The target is a putative small heat shock protein, C4, from Entamoeba.

Target sequence: MHSQALLRPTPFNPFIQQQRNQKIFVDGKGTGHWAPEIWEPPCELLEADHIYLLKLEVPGIDKKTLSVKYANNWVVITGTRQIEGKIEFTEFLYGTFRREIPLPTDVDGEKIKAKYQDGILAVVIPKKSPMGWVKVDIN

Starting nanobody, numbered sequentially along the chain: EVQLVESGGGLVQAGGSLGLSCSASGLTFSRYSFGWYRQAPGKQREFVARIFRTGSTHYADTVKGRFTISRDNAKNTVYLQMNSLKPEDTAVYYCSSILGGRPDYWGQGTLVTVSS

This is the structural model for those sequences.
């Protein structure tokens, strides 16, 4: 149980927030939490027989700004969500996002593929060959 | 229990340098990104620098080129090297552990005073 699980959302009043802040983001603690400079979209990693499937909820991202990189058993995903009009009220986070996902050692990083559809970035991460037998010498 | 303890604050002349440390305990250090924030008297707390789990960094425009954030996973410690200090850098500096893009735990802060 994370400490945030005990907090209740505070009702948002957009007319008060619009006068004081460029980003509208409220937590119920009043502890100085504010919109992060770089936000982190929700993600999940699923395991199947031959792949891992990583999904990020990133609706409204300009596909041209999406970047998926793999190195040293990390997948790093970045992108930008831009404000498209005059905001009266929002619960969205805008600007640059970044997610860093550590992967198991059995991934085939050269064969990672990604598709962005319906606001979901899906990253298909093939596994290397399944664990095979290793010949052990008898001395 | 999670504890973040800042140290290294003090009085320094403008143009000088100062290094801050943040010791973390009670959490799995390598699973967190960390940030430095600061609060000047009468002002809201503001972002200074962030270091991600991979070691990538991000800085507020006002400190870019002058401040360097780093981490040492073996020592469970986050650092902030502050160079070319200005009187407007005077503030209480806070270390924070970041989860889900938001500060999760905070240190007590260390005061930095930059005299002209």
């Amino acid at each position: 149980m994370h400490s945030q699980a005990l907090l209740r959302p505070t009702p948002f009043n957009p007319f008060i927030q619009q006068q004081r802040n460029q980003k509208i983001f409220v937590d119920g603690k009043g502890t100085g939490h504010w919109a992060p400079e770089i936000w982190e979209p929700p993600c999940e990693l699923l395991e199947a027989d031959h792949i891992y499937l990583l999904k990020l909820e990133v609706p409204g991202i300009d596909k041209k700004t999406l970047s998926v990189k793999y190195a040293n058993n990390w997948v790093v995903i970045t992108g930008t969500r831009q404000i498209e009009g005059k905001i009266e009220f929002t619960e969205f986070l805008y600007g640059t996002f970044r997610r860093e996902i550590p992967l198991p050692t059995d991934v085939d990083g050269e064969k990672i593929k990604a598709k962005y559809q319906d606001g979901i970035l899906a990253v298909v991460i093939p596994k290397k060959s399944p664990m095979g037998w290793v010949k052990v010498d008898i001395n | 229990e999670v504890q973040l303890v800042e140290s290294g604050g003090g009085l320094v002349q403008a143009g000088g340098s100062l290094g801050l440390s943040c010791s973390a305990s009670g959490l799995t250090f390598s699973r967190y990104s960390f940030g430095w924030y600061r609060q000047a008297p009468g002002k809201q707390r503001e972002f200074v620098a962030r270091i991600f789990r991979t070691g990538s960094t991000h800085y507020a425009d006002t400190v870019k080129g002058r401040f360097t954030i780093s981490r040492d996973n073996a020592k469970n410690t986050v650092y902030l090297q502050m160079n070319s200090l200005k009187p407007e850098d005077t503030a209480v500096y806070y270390c924070s552990s970041i989860l889900g893009g938001r500060p999760d735990y905070w240190g007590q802060g260390t005061l930095v005073t930059v005299s002209s």

Every structure and every change in binding described here comes from computation, not experiment.

If I had to sum up the binder's CDR2 mutation p.Phe52Tyr in a word, the prediction would be "worse". Tyrosine adds a hydroxyl to the aromatic ring, but neither this variant nor the starting design can be placed reliably on the target, so contacts cannot explain the decline. The starting design remains the running best.

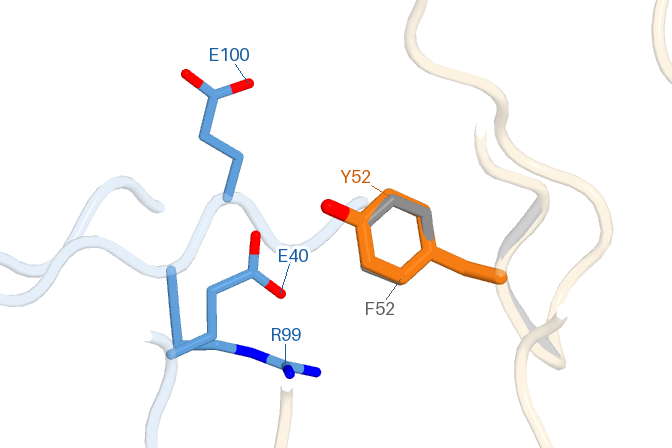
The p.Phe52Tyr site, with the old side chain in gray, the new one in orange, and target Glu40, Arg99 and Glu100 in blue. Here and below, any dashes link polar atoms that lie close in one sampled model; the discussion ignores those that don't recur across predictions.

The variant combining p.Arg53Asn and p.Thr54Tyr in CDR2 with p.Pro103Tyr in CDR3 has an estimated affinity lower than that of the running best. It removes a positive charge and adds two aromatic rings. Its placement remains uncertain, and no single mutation can be blamed.

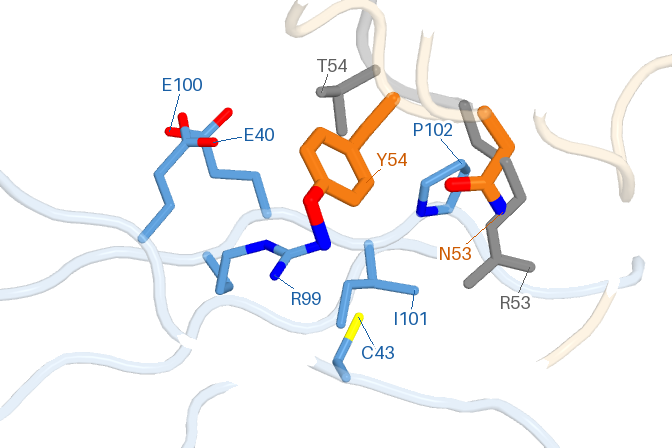
The p.Thr54Tyr and p.Arg53Asn sites, with target residues including Glu40, Arg99 and Glu100.

Three changes are made to CDR2: p.Arg50Leu, p.Arg53Lys and p.Ser56Leu. The predicted outcome for binding is a decline. Position 53 stays positive while the other two become hydrophobic, but again there is no dependable interface to interpret.

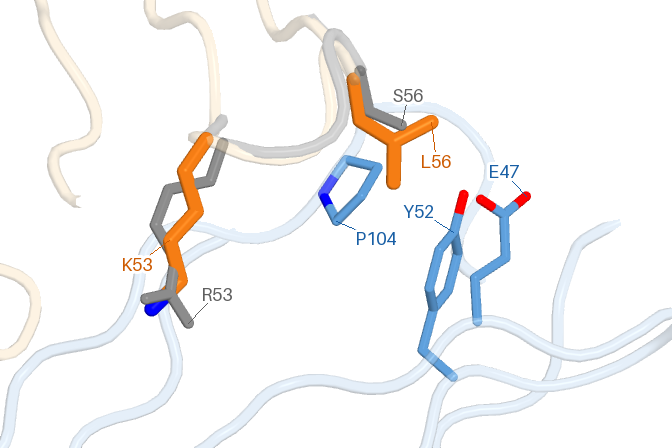
The p.Arg53Lys and p.Ser56Leu sites, with target Glu47, Tyr52 and Pro104.

Next comes p.Arg53Met alone; predicted binding rises sharply. The binder now settles into a defined position, where Met53 rests against target Trp74 and Glu100 and hydrogen-bonds to Glu100 through its backbone. Both target residues lie in strands. A flexible, uncharged side chain plausibly suits the tryptophan ring and the carbon stem of the glutamate better than arginine does, despite the nearby negative charge. This variant becomes the running best.

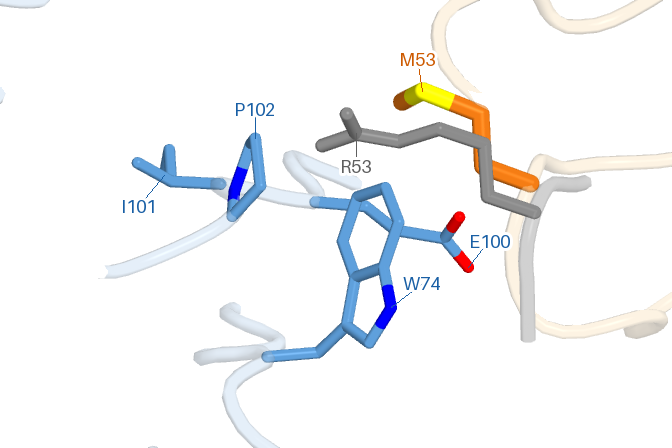
The p.Arg53Met site, with target Trp74, Glu100, Ile101 and Pro102.

Summed up briefly, the prediction for p.Phe52Asn, p.Thr54Arg and p.Pro103His together is "much worse". In the running best, Phe52 lies against target Ile38, Arg98 and Glu100, Thr54 contacts target Trp74 and hydrogen-bonds to Glu100, and Pro103 leans on target Trp34. With all three replaced, the binder has no reliable placement. Disturbing so many contacts is a likely cause, though their contributions cannot be separated.

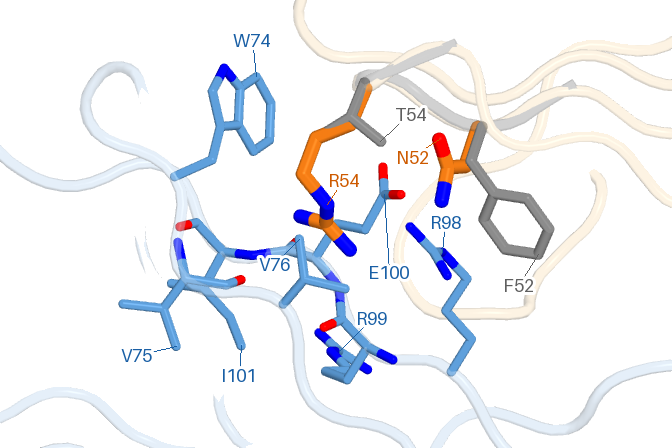
The p.Thr54Arg and p.Phe52Asn sites, with target residues including Trp74, Arg98 and Glu100.

With p.Phe52Tyr and the CDR3 mutations p.Gly100Asp and p.Asp104Ser, affinity is estimated to be lower than that of the running best. The binder shifts, and Tyr52 keeps target Arg98 and Glu100 but loses Ile38. Binder Gly100 only grazes target Glu40 and Arg99; its aspartate replacement forms a salt bridge with Arg99 but sits near the similarly negative Glu40, which may cancel the benefit. Position 104 makes no lasting contact in either form.

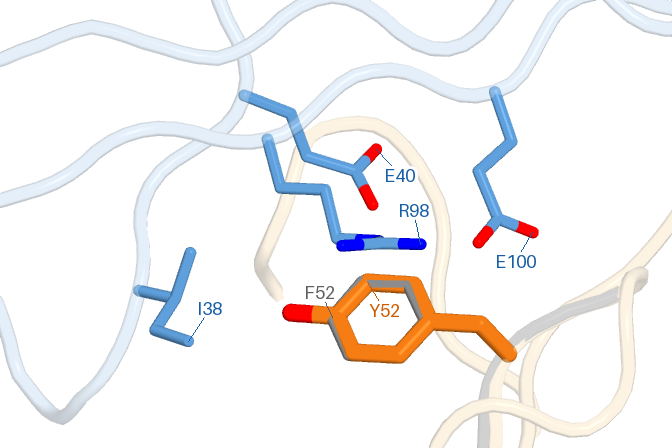
The p.Phe52Tyr site, with target Ile38, Glu40, Arg98 and Glu100.

A single change is made to CDR3: p.Pro103Lys. The computed outcome is a steep decline in binding. Proline sits against target Trp34 in the running best, whereas the lysine variant finds no well-defined position. This arrangement may depend on the proline ring, either for packing or for stiffening the loop.

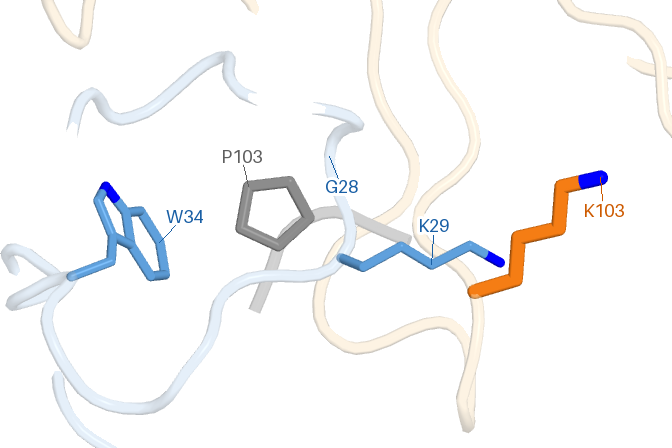
The p.Pro103Lys site, with target Gly28, Lys29 and Trp34.

The next variant tries p.Ser33Asn in CDR1 with p.Arg50Lys and p.Ser56Phe in CDR2; modelled binding rises. Asn33 hydrogen-bonds to target Glu40, where serine has no stable partner. Lys50 keeps arginine's salt bridge to target Glu40 and its hydrogen bond to the Ile38 backbone, adds a salt bridge to Glu37, and packs against both glutamates. Phe56 lies against target Ile38 and Arg98, whereas serine only brushes Arg98 and Glu100.

The binder also repositions. Its framework residues Tyr37 and Phe47 now engage target Glu37 and Pro36, respectively, while its Pro103 leaves target Trp34. Better pairing with the acidic loop and more hydrophobic burial could both contribute. All three mutations join Met53 in the running best.

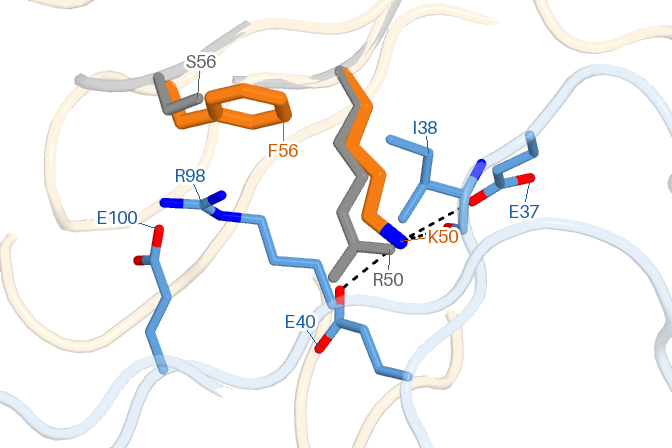
The p.Arg50Lys and p.Ser56Phe sites, with target Glu37, Ile38, Glu40, Arg98 and Glu100.

The short verdict on p.Phe56Leu is "much worse" for predicted binding. Leucine still touches target Arg98 but no longer reaches Ile38, and as the binder shifts, Lys50 loses its packing and salt bridge with target Glu37. Hydrophobicity alone seems insufficient here: the broad ring probably matters because it spans two target residues.

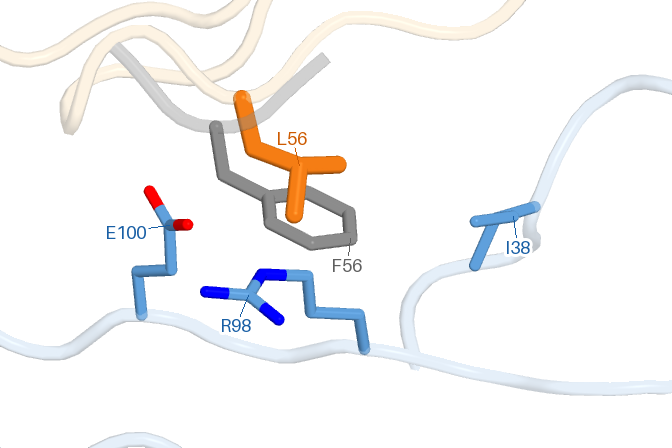
The p.Phe56Leu site, with target Ile38, Arg98 and Glu100.

The p.Thr54Tyr variant's affinity is estimated to be far below that of the running best. Tyrosine retains threonine's packing on target Trp74 and Glu100 and its backbone hydrogen bond, and even adds a hydrogen bond to target Asn72. However, the side-chain hydrogen bond to Glu100 disappears, the binder moves, and Met53 stops packing against Glu100. The new contact apparently cannot repay these losses.

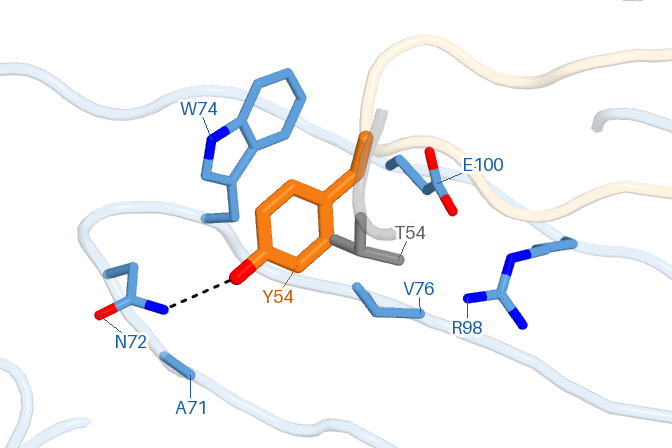
The p.Thr54Tyr site, with target residues including Asn72, Trp74 and Glu100.

Another change is made at that position: p.Thr54His. The expected outcome is a large decline in binding. Histidine gains a hydrogen bond to target Trp74 but holds Glu100 only through the backbone. The binder shifts, and Met53 again loses its packing on Glu100. Both rings appear to be poor substitutes for threonine's small, well-placed hydroxyl.

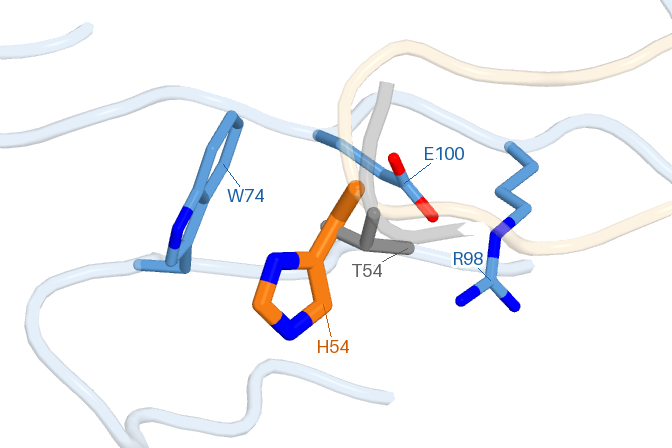
The p.Thr54His site, with target Trp74, Arg98 and Glu100.

Now p.Thr54His is tried with p.Arg31Tyr in CDR1 and p.Tyr59Thr in CDR2; computed binding drops steeply. His54 behaves as before, position 31 has no persistent contact either way, and position 59 loses a faint touch on target Pro36. In the shifted complex, Met53 loses both its packing and its backbone bond with target Glu100, while binder His58 moves its hydrogen bond from the backbone of target Pro36 to that of Ile38. The added mutations do not rescue the histidine.

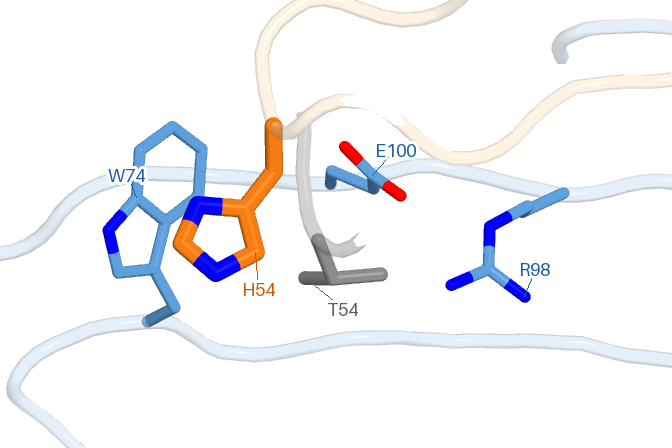
The p.Thr54His site in the combined variant, with target Trp74, Arg98 and Glu100.

If I had to sum up p.Pro103Lys on the present running best in a word, the prediction would be "better". Proline by now has no steady target contact, and with a shift of the binder, lysine forms a salt bridge to target Glu37. The same mutation fares badly when proline rests on Trp34, so the likely difference is that there is now no packing to sacrifice and an acidic partner within reach. A rejected mutation can deserve another try once the interface moves. Lys103 is carried forward.

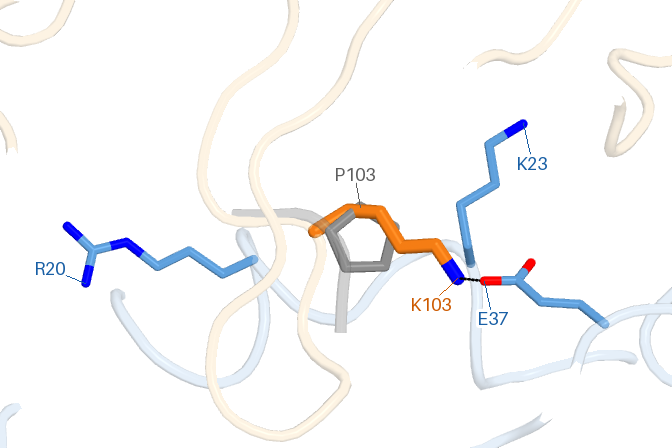
The p.Pro103Lys site, with target Arg20, Lys23 and Glu37.

The p.Asp104Thr variant's affinity is estimated to be close to that of the running best. Although the binder shifts, neither side chain engages the target consistently, which fits the neutral result. The running best keeps Asp104.

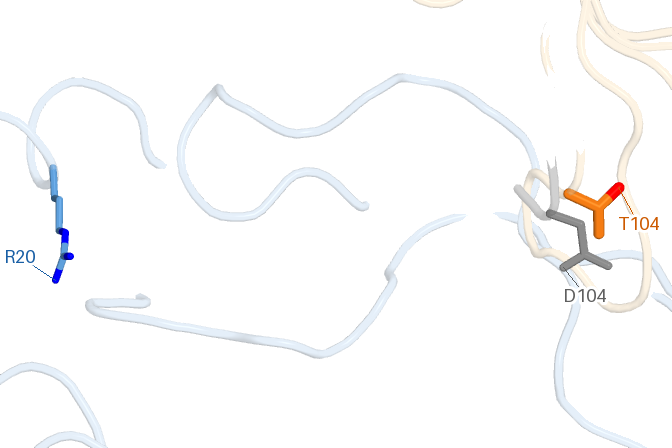
The p.Asp104Thr site, with target Arg20.

A change is made to CDR2: p.Thr54Glu. The predicted outcome is a severe decline in binding. Glutamate keeps the contact with target Trp74 and the backbone bond to Glu100, but loses threonine's packing and side-chain hydrogen bond with Glu100, and the binder moves. Two negative charges now lie close together, probably adding repulsion to those losses.

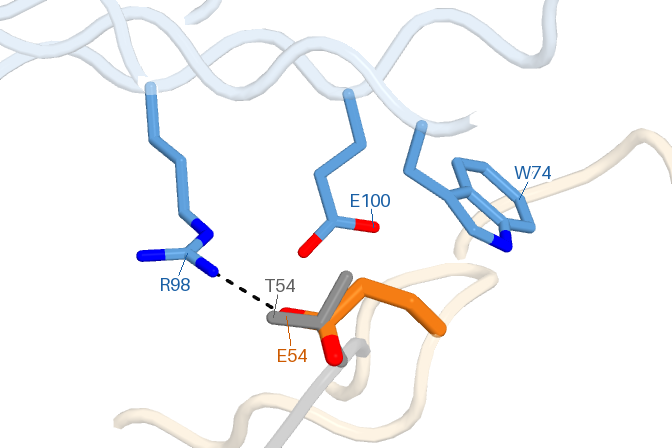
The p.Thr54Glu site, with target Trp74, Arg98 and Glu100.

The best design overall carries p.Ser33Asn, p.Arg50Lys, p.Arg53Met, p.Ser56Phe and p.Pro103Lys. It is predicted to bind far better than the starting nanobody, with a confidently modelled interface.

Final sequence: EVQLVESGGGLVQAGGSLGLSCSASGLTFSRYNFGWYRQAPGKQREFVAKIFMTGFTHYADTVKGRFTISRDNAKNTVYLQMNSLKPEDTAVYYCSSILGGRKDYWGQGTLVTVSS

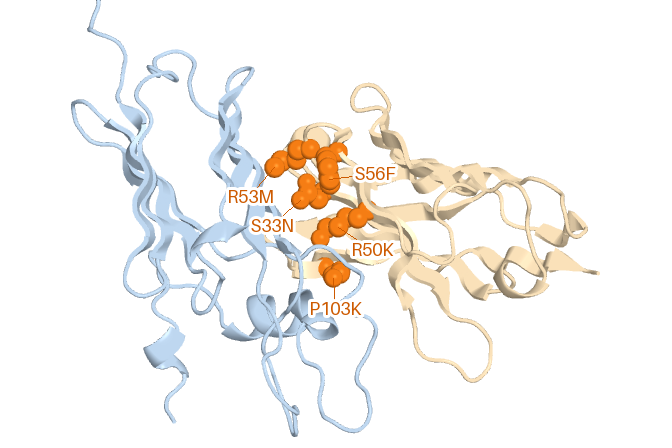
The final complex, with the target in pale blue, the binder in pale orange, and side chains that differ from the start as orange spheres.

The predictions favor a binder whose CDR2 spans two parts of the target: the strand residues Trp74, Arg98 and Glu100, and the loop from Pro36 to Glu40. Against Trp74 and Glu100, they favor uncharged Met53 and small, hydrogen-bonding Thr54. The aromatic rings of binder Phe52 and Phe56 link the two parts by touching both Ile38 and Arg98.

At the loop's Glu37 and Glu40, the favored partners are positive charges and hydrogen-bond donors: binder Lys50 and Asn33, tested only together with Phe56, and Lys103 once those are present. Binder Tyr37, Phe47, His58 and the Gly101 backbone complete the contacts with this loop.

The predictions argue against arginine at binder position 53, bulky or acidic residues at 54, leucine in place of the ring at 56, and, less conclusively, replacing Phe52. They also disfavor gaining a new hydrogen bond at the cost of the close fit around target Glu100.